Designing a minibinder for a glycolipid-binding domain-containing protein

The target is a glycolipid-binding domain-containing protein, or possibly one domain of it: MSLPATASWLHRDARTGLEVAFFQEHEGGWRISGATTAVEDGESWFVEYAITVDAGWHTRSAEISGRSASGARRTVLESGGDGRWRVDGVANPRLDGCFDVDLESSSMTNTLPVHRLGLAPGAAAGAPAVYVRASDLAVERLEQRYERIGDRDFAYTAPVFDFSCVLRYDRHLLVHDYPGIAVRLS

The starting minibinder is: PRPGETPEEERERLLEQFAAARDQLERHQRLLAALDPGEDIDAANLLRYRISKLQRRIGRIERELAEI

Computed backbone of the complex, before any changes:
């Protein structure tokens, strides 16, 4: 599956901001780098990221940095693609069984499980993720579920946030419409 | 805590963040209560998401204050 060289999103409703992402083929997988700037609940922040996924779309690394009024932060995530994770060099067993990162700051990262899972029409799967908060880059486990309800439409649920929506994707299976969060600009 | 910040300065900063988060939480709760739940599904989902995030942030601030 090819990806465009770049993509951008308008973050609206939950926050006001812009996200850009750049996709580069790397060793049979992808290196995805990008950034979001935003105002959320009166607070300004930015986050930038560099994520490496392998040919199976298992995330191998994510370097995340950002700044808000509380200061600058950096978080480094590493995995062998085997569902085990190190956070800033320290093994974190609470993240066992996660194969994707999900950055609160990024709508692009909801692309990752859709590519990895390869769901058949009507199929559903859990996709627990390594979740990174936008404000302080703290890391936690997020339970998620994706169900393919149309060719490019996925029912998405994140129970801990009492959140569900229908995510719409483009022909590259990149996020296009994320209701309440973001919309594709280019 | 921030570099060079005294415990009292840290407490004042956390109290300001707590008050701001409480104000935002109350605002979002009022907006959610005013929605027609069957009519405004996407808006309700967004507000519940924001409320959940704010409640978690308030809990974190409370724990930090208790450790000063």
């Amino acid at each position: 599956m090819s990806l465009p060289a770049t993509a951008s999103w308008l973050h609206r409703d939950a926050r006001t901001g812009l996200e850009v992402a750049f996709f580069q083929e790397h060793e049979g997988g992808w290196r995805i780098s990008g950034a979001t700037t935003a105002v959320e609940d009166g607070e300004s922040w930015f986050v930038e990221y560099a994520i490496t996924v392998d040919a199976g779309w298992h995330t191998r690394s994510a370097e995340i940095s950002g700044r808000s009024a509380s200061g600058a932060r950096r978080t480094v995530l590493e995995s062998g693609g085997d569902g085990r994770w190190r956070v800033d060099g320290v093994a974190n067993p609470r993240l066992d069984g996660c194969f994707d990162v999900d950055l609160e700051s990024s709508s692009m990262t909801n692309t990752l499980p859709v590519h990895r899972l390869g769901l058949a029409p009507g199929a559903a799967a859990g996709a627990p993720a390594v979740y990174v908060r936008a404000s302080d880059l703290a890391v936690e486990r997020l339970e998620q579920r994706y169900e393919r309800i149309g060719d490019r439409d996925f029912a998405y649920t994140a129970p801990v946030f009492d959140f569900s929506c229908v995510l719409r994707y483009d022909r590259h299976l990149l996020v296009h419409d994320y209701p309440g969060i973001a919309v594709r600009l280019s | 805590p921030r570099p060079g910040e005294t415990p009292e300065e840290e407490r004042e900063r956390l109290l300001e963040q707590f008050a701001a988060a409480r104000d935002q939480l109350e605002r979002h709760q009022r907006l959610l209560a005013a929605l027609d739940p069957g009519e405004d599904i996407d808006a309700a989902n967004l507000l519940r998401y924001r409320i959940s995030k704010l409640q978690r942030r308030i809990g974190r601030i409370e724990r930090e204050l208790a450790e000063i």

All structures here are predicted, and every effect on binding is judged from those models rather than measured.

What happens when the binder's second helix takes L46Y, Y49I and R50K together? The variant comes out behind the starting design in the prediction, and the model cannot place it reliably. Originally, L46 rests against target D13, A14 and G180, Y49 covers target F161, F163 and I181, and R50 hydrogen-bonds to the backbone of target D13. Isoleucine may cover that hydrophobic patch poorly, or tyrosine may crowd position 46. The start remains the current lead.

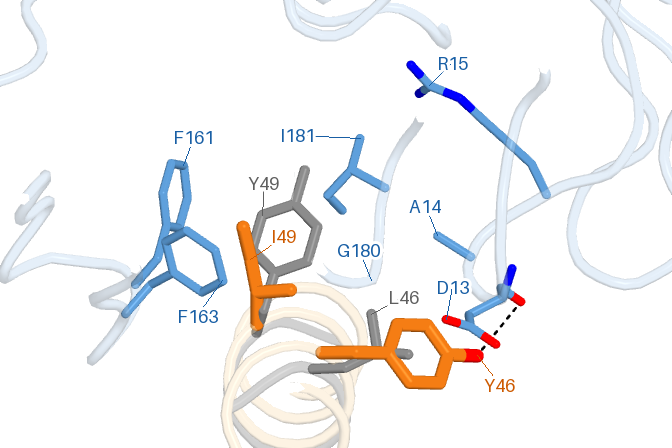
L46Y and Y49I near target A14, F161, F163 and I181, with old side chains in gray, new ones in orange and target residues in blue. Only one of the repeated predictions is pictured each time, with dashes for its possible hydrogen bonds; the description keeps to bonds found in a majority of the models.

How do R48K and G59A, on the same helix, compare? Computed binding is about level, so neither is kept. Binder R48 forms a salt bridge with target D162, whereas lysine only leans against it. Position 59 makes no lasting contact either way. Two other contacts, binder L46 with target A14 and binder R57 with target E43, also lapse, suggesting some tolerance at these spots.

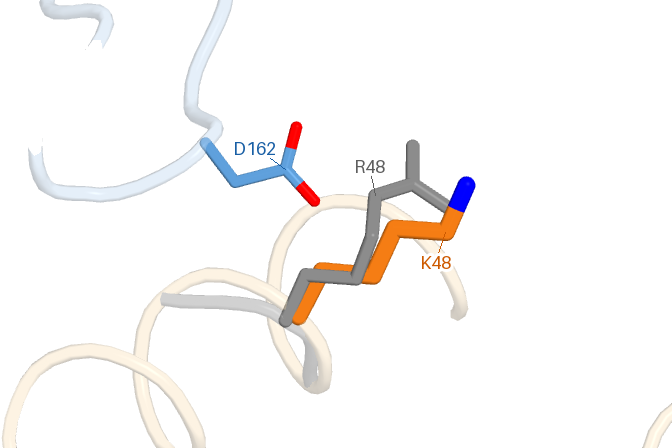
R48K beside target D162.

Further along that helix, what do R57Q and R60L do? The design ranks lower, with no dependable bound arrangement, and is dropped. Glutamine cannot reproduce the salt bridge from binder R57 to target E43. Leucine removes a positive charge near target R133, which might seem helpful, but R60 also lies against that residue. Either loss could matter.

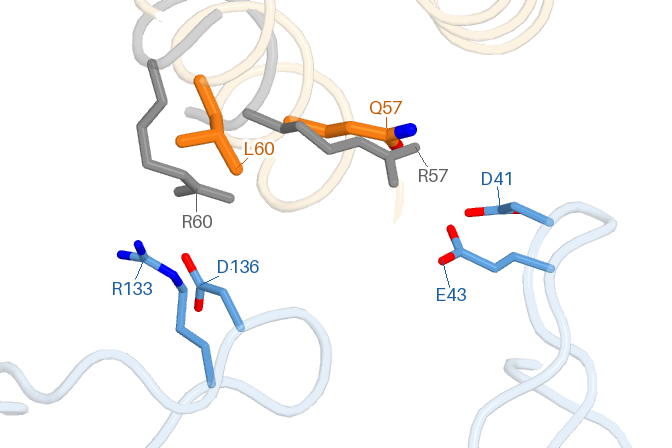
R57Q and R60L near target E43 and R133.

And if the binder takes R2L, Y49L and K53W? It is less likely to bind, by the model, which finds no convincing placement. In the current lead, loop residue R2 hydrogen-bonds to the backbone of target A69, while K53 bridges target E40 and E104 and touches F161. Tryptophan puts a bulky, neutral ring where a positive charge meets two acids, and leucine removes the aromatic ring at 49. Both are plausible causes.

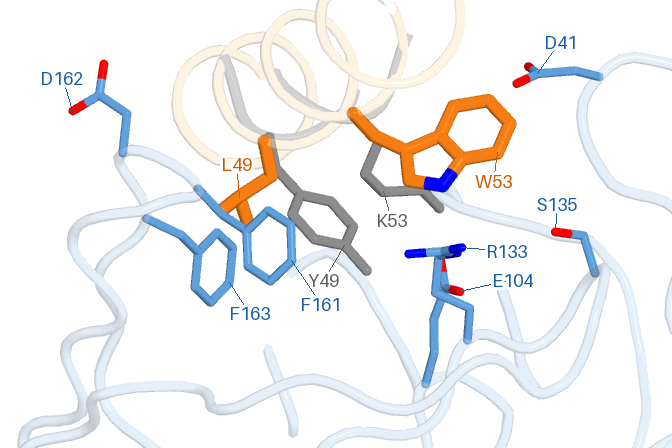
K53W and Y49L, with the variant laid onto the earlier design's pose, near target E104, F161 and F163.

What about Y49D with K53E? Computed binding goes down, and the complex is again uncertain. In the current lead's geometry, aspartate would bring a charge to the target's hydrophobic patch, and glutamate would face target E40 and E104. Burial of a charge and repulsion are reasonable explanations, and the pair is discarded.

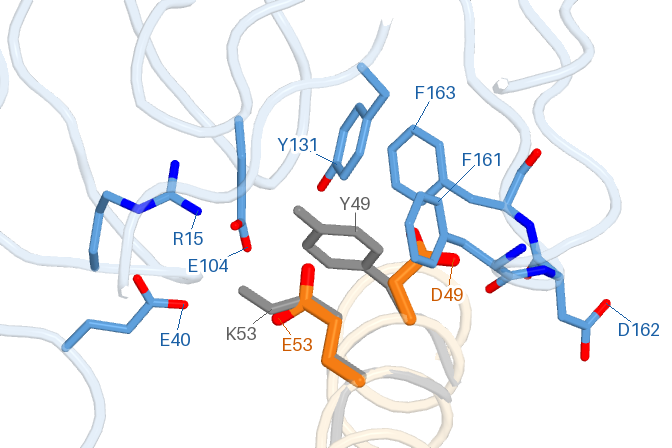
Y49D and K53E, with the variant laid onto the earlier design's pose, near target E40, E104, F161 and F163.

How does the binder fare with R57E and R60K? It falls behind in the prediction, without a trustworthy docked position. Lysine preserves the charge near target R133, but glutamate reverses the one that pairs with target E43. That makes position 57 the likelier culprit, although arginine's shape at 60 could matter too.

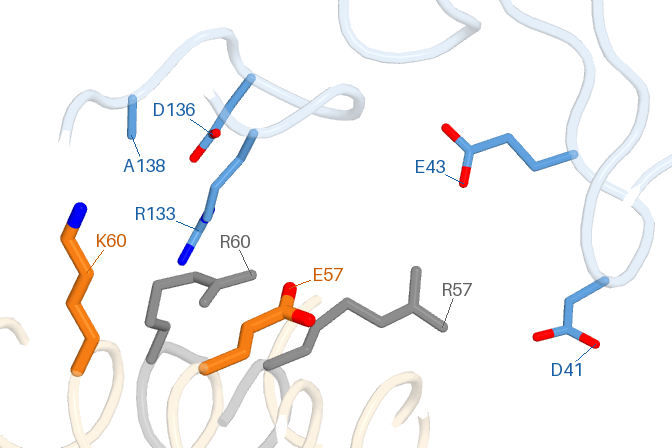
R57E and R60K near target E43 and R133.

What follows from D40E, in a binder loop, and N45S, early in the second helix? This pair ranks higher and becomes the current lead. Binder position 40 has no regular target contact before or after. Serine retains asparagine's hydrogen bond to the backbone of target S164 while giving up contact with F163, and binder R50 gains a salt bridge to target D41. A smaller side chain may let the helix settle differently, but the two mutations' shares are unknown.

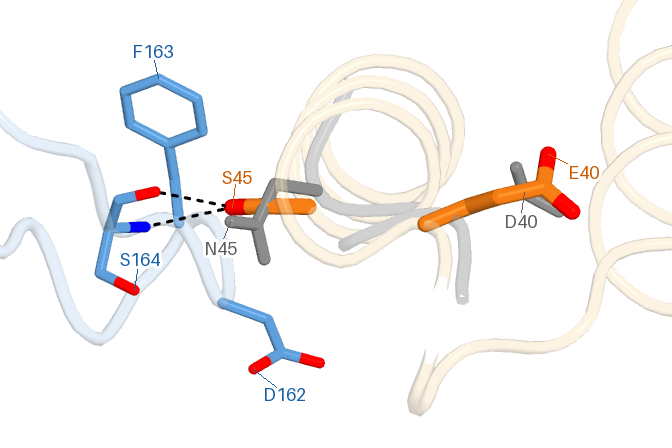
N45S and D40E, shown with target D162, F163 and S164.

On this new base, what do R50Q, K53A, L54F and R60E bring? Computed binding drops sharply, and no reliable complex emerges. Binder R50 and K53 supply salt bridges to target D41, E40 and E104 that glutamine and alanine cannot make. L54, which only grazes target D41, grows bulkier. Glutamate at 60 could in principle attract target R133, but the variant sheds much of the positive charge suited to this acidic surface.

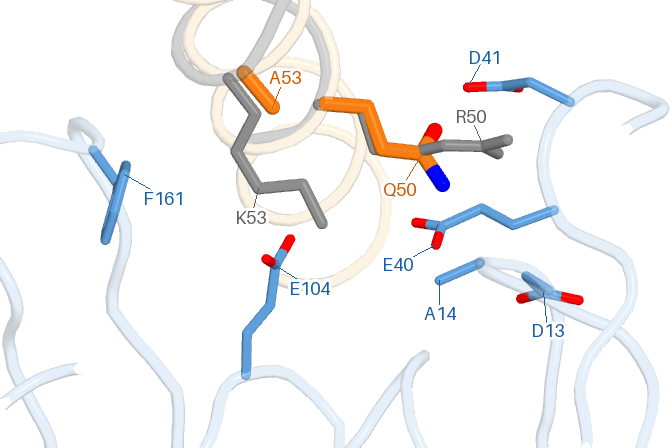
R50Q and K53A, with the variant laid onto the earlier design's pose, near target A14, E40, D41 and E104.

Suppose the mutations are instead K53N, R56Y and R60E? The design ranks far lower, and its placement is unresolved. Binder R56 pairs with target E140 and lies against F161. Tyrosine might still touch that ring, but neither it nor asparagine at 53 can form a salt bridge. Losing the links to three target glutamates probably outweighs anything gained near R133.

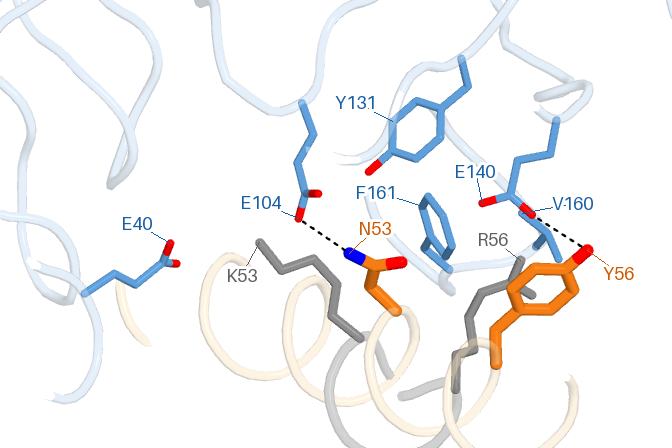
K53N and R56Y near target E40, E104, E140 and F161.

Where do D42N, K53T and R60P leave the design? It is less likely to bind, by the model, which settles on no credible arrangement. Binder D42 only brushes target P179, so the other two mutations are stronger suspects. Threonine lacks the reach and charge to engage target E40 and E104, and proline tends to break a helix. The current lead stands.

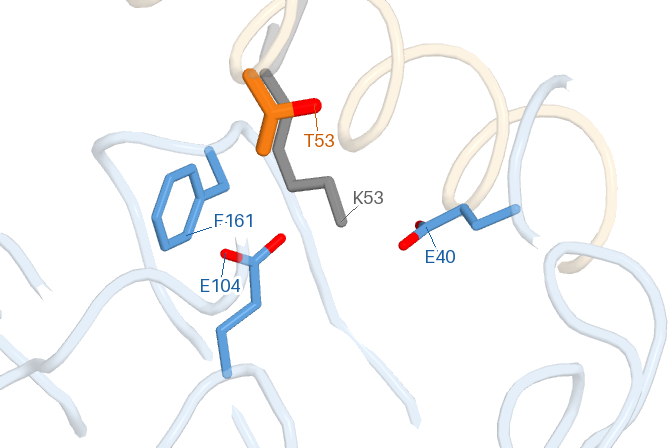
K53T near target E40, E104 and F161.

What is the effect of Q17T in the first helix and L46V in the second? Computed binding goes up, and both are carried forward. Binder position 17 stays clear of the target. Leucine at 46 touches target D13 and G180, whereas valine touches A14 and G180, and binder D42 now rests on target P179. A compact side chain may fit better between these target loops, though Q17T could contribute indirectly.

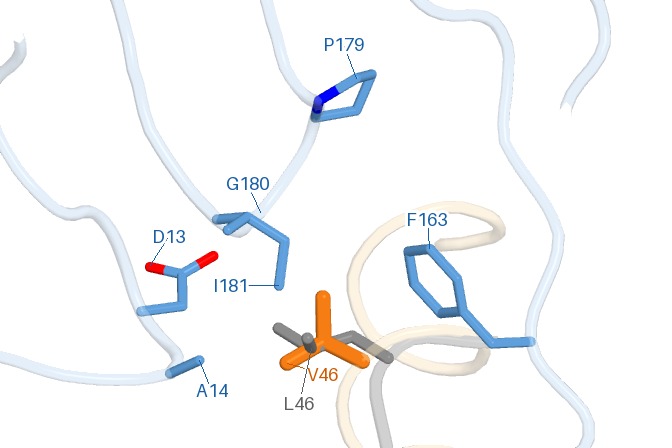
L46V among target D13, A14, P179 and G180.

How does the first helix respond to E16A, Q24Y, E26A and L31Q? The variant comes out ahead in the prediction and takes over as the current lead. Of these binder positions, only 24 consistently meets the target. Glutamine touches target D41, while tyrosine spreads across D41 and G42, and binder H28 gains contact with D41 too. Broader coverage of this loop may explain the gain, and the alanines may also steady the helix.

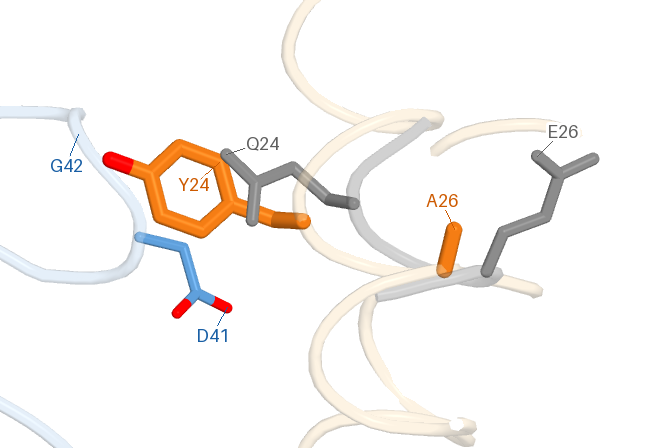
Q24Y and E26A, shown with target D41 and G42.

What comes of H28W, L35V and V46Y? The design ranks lower and docks differently, so it is set aside. Binder H28 hydrogen-bonds to target D41, but tryptophan instead meets F161 and its backbone. Position 46 leaves target G180 for Y131, E140, L142, V160 and F161, while loop position 35 stays out of contact. As the first round also suggests, tyrosine may be too large for the original site at 46.

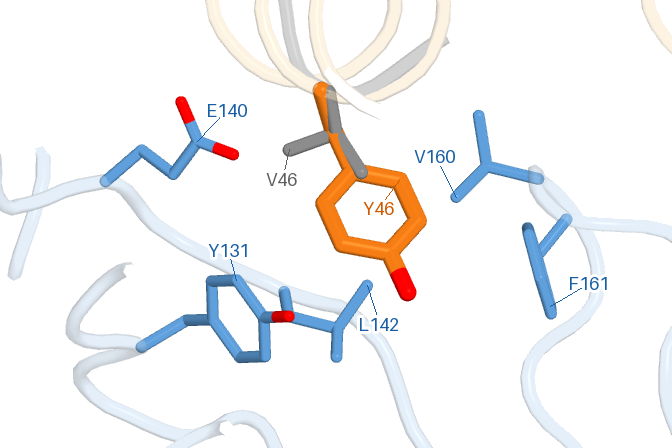
V46Y, with the old binder laid onto the new pose, near target Y131, E140, L142, V160 and F161.

What about R2Q with H28Y? The predicted ranking hardly moves, and the current lead stays. Binder Q2 keeps the hydrogen bond to the backbone of target A69 and adds one to that of S70. Tyrosine at 28 bonds to target D41 as histidine does, while binder D42 loses touch with target P179. Both positions appear to accept another hydrogen-bonding side chain.

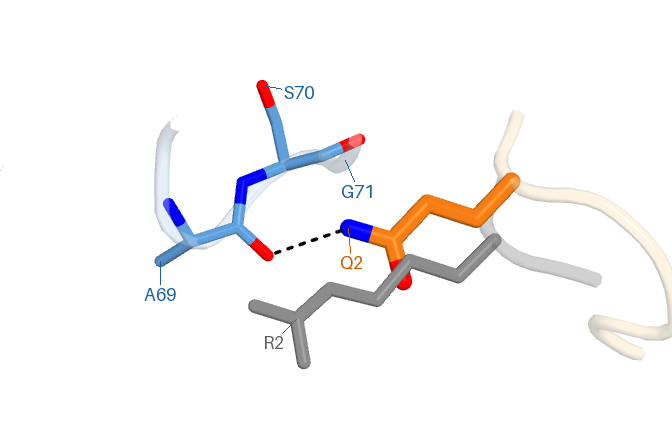
R2Q beside target A69, S70 and G71.

How do Y24K, R48E and R50E play out? The variant finishes roughly even in the prediction, but in a different orientation, and is not adopted. Binder position 24 leaves target D41 and G42, and 48 leaves D162. Position 50 trades target D13, A14 and D41 for contact with F161, close to the like-charged E104. These contacts do not explain the even result, and given the shift, it does not show that the original site tolerates acids.

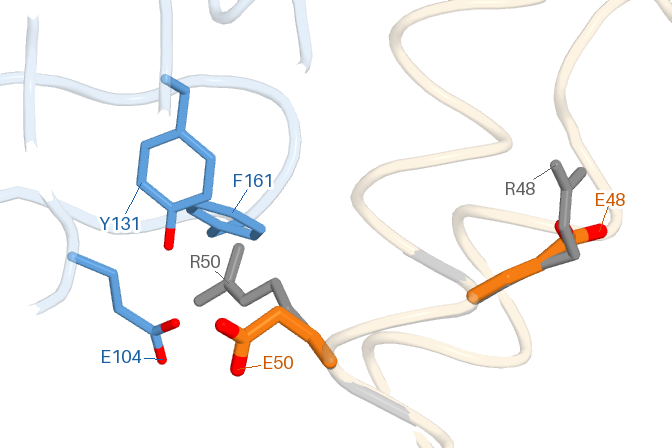
R50E and R48E, with the old binder laid onto the new pose, near target E104, Y131 and F161.

What changes with D23G, R50K and R57K? The design is more likely to bind, by the model, and all three are kept. Binder K50 retains the salt bridge to target D41, adds one to E40, and moves its backbone hydrogen bond from target D13 to A14. Binder K57 still pairs with target E43, V46 regains target A14, and position 23 makes no steady contact. Lysine's extra bridge may help, which suggests that R50K's companions or the earlier background caused the first round's setback.

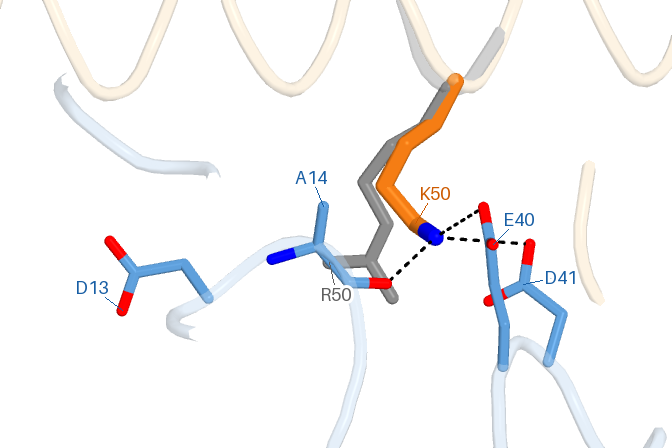
R50K among target D13, A14, E40 and D41.

And what do P3K and H28Y do? Computed binding is essentially unchanged, so neither is retained. Binder loop position 3 stays off the target, and tyrosine at 28 again reproduces histidine's contact and hydrogen bond with target D41.

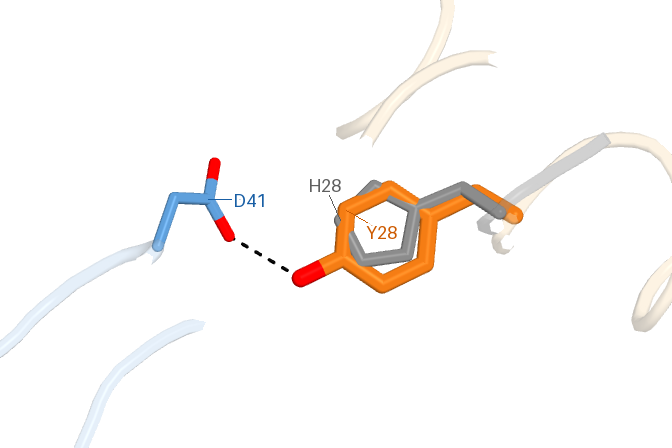
H28Y beside target D41.

The best design overall is the one made with D23G, R50K and R57K. It ranks far higher than the start, with a confidently predicted interface, and also carries E16A, Q17T, Q24Y, E26A, L31Q, D40E, N45S and L46V.

Its sequence is: PRPGETPEEERERLLATFAAARGYLARHQRQLAALDPGEEIDAASVLRYKISKLQRKIGRIERELAEI

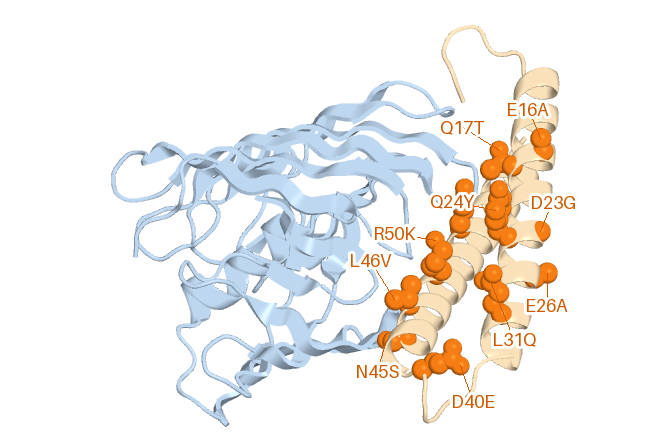
The whole final complex, with the target in pale blue, the binder in pale orange and side chains that differ from the start as orange spheres.

For this target, the predictions favor a helix with an aromatic anchor surrounded by positive charges. Binder Y49 covers target F161, F163 and I181, with binder S52 bonding to the backbone of F161. Binder K50 pairs with target E40 and D41, K53 with E40 and E104, R56 with E140, and K57 with E43. Binder R48 pairs with target D162, though lysine is tolerated there.

Nearby, the models favor a small polar residue at binder position 45 and a compact hydrophobic one at 46. On the first helix, they favor tyrosine at 24 and histidine or tyrosine at 28, against the target's D41 loop.

They disfavor bulk at binder position 46, losing the ring at 49, and removing positive charge at 53, 56 or 57. Every variant replacing binder R60 also ranks lower, despite its like-charged neighbor, target R133. Because mutations always come in groups, these preferences are inferences about each position.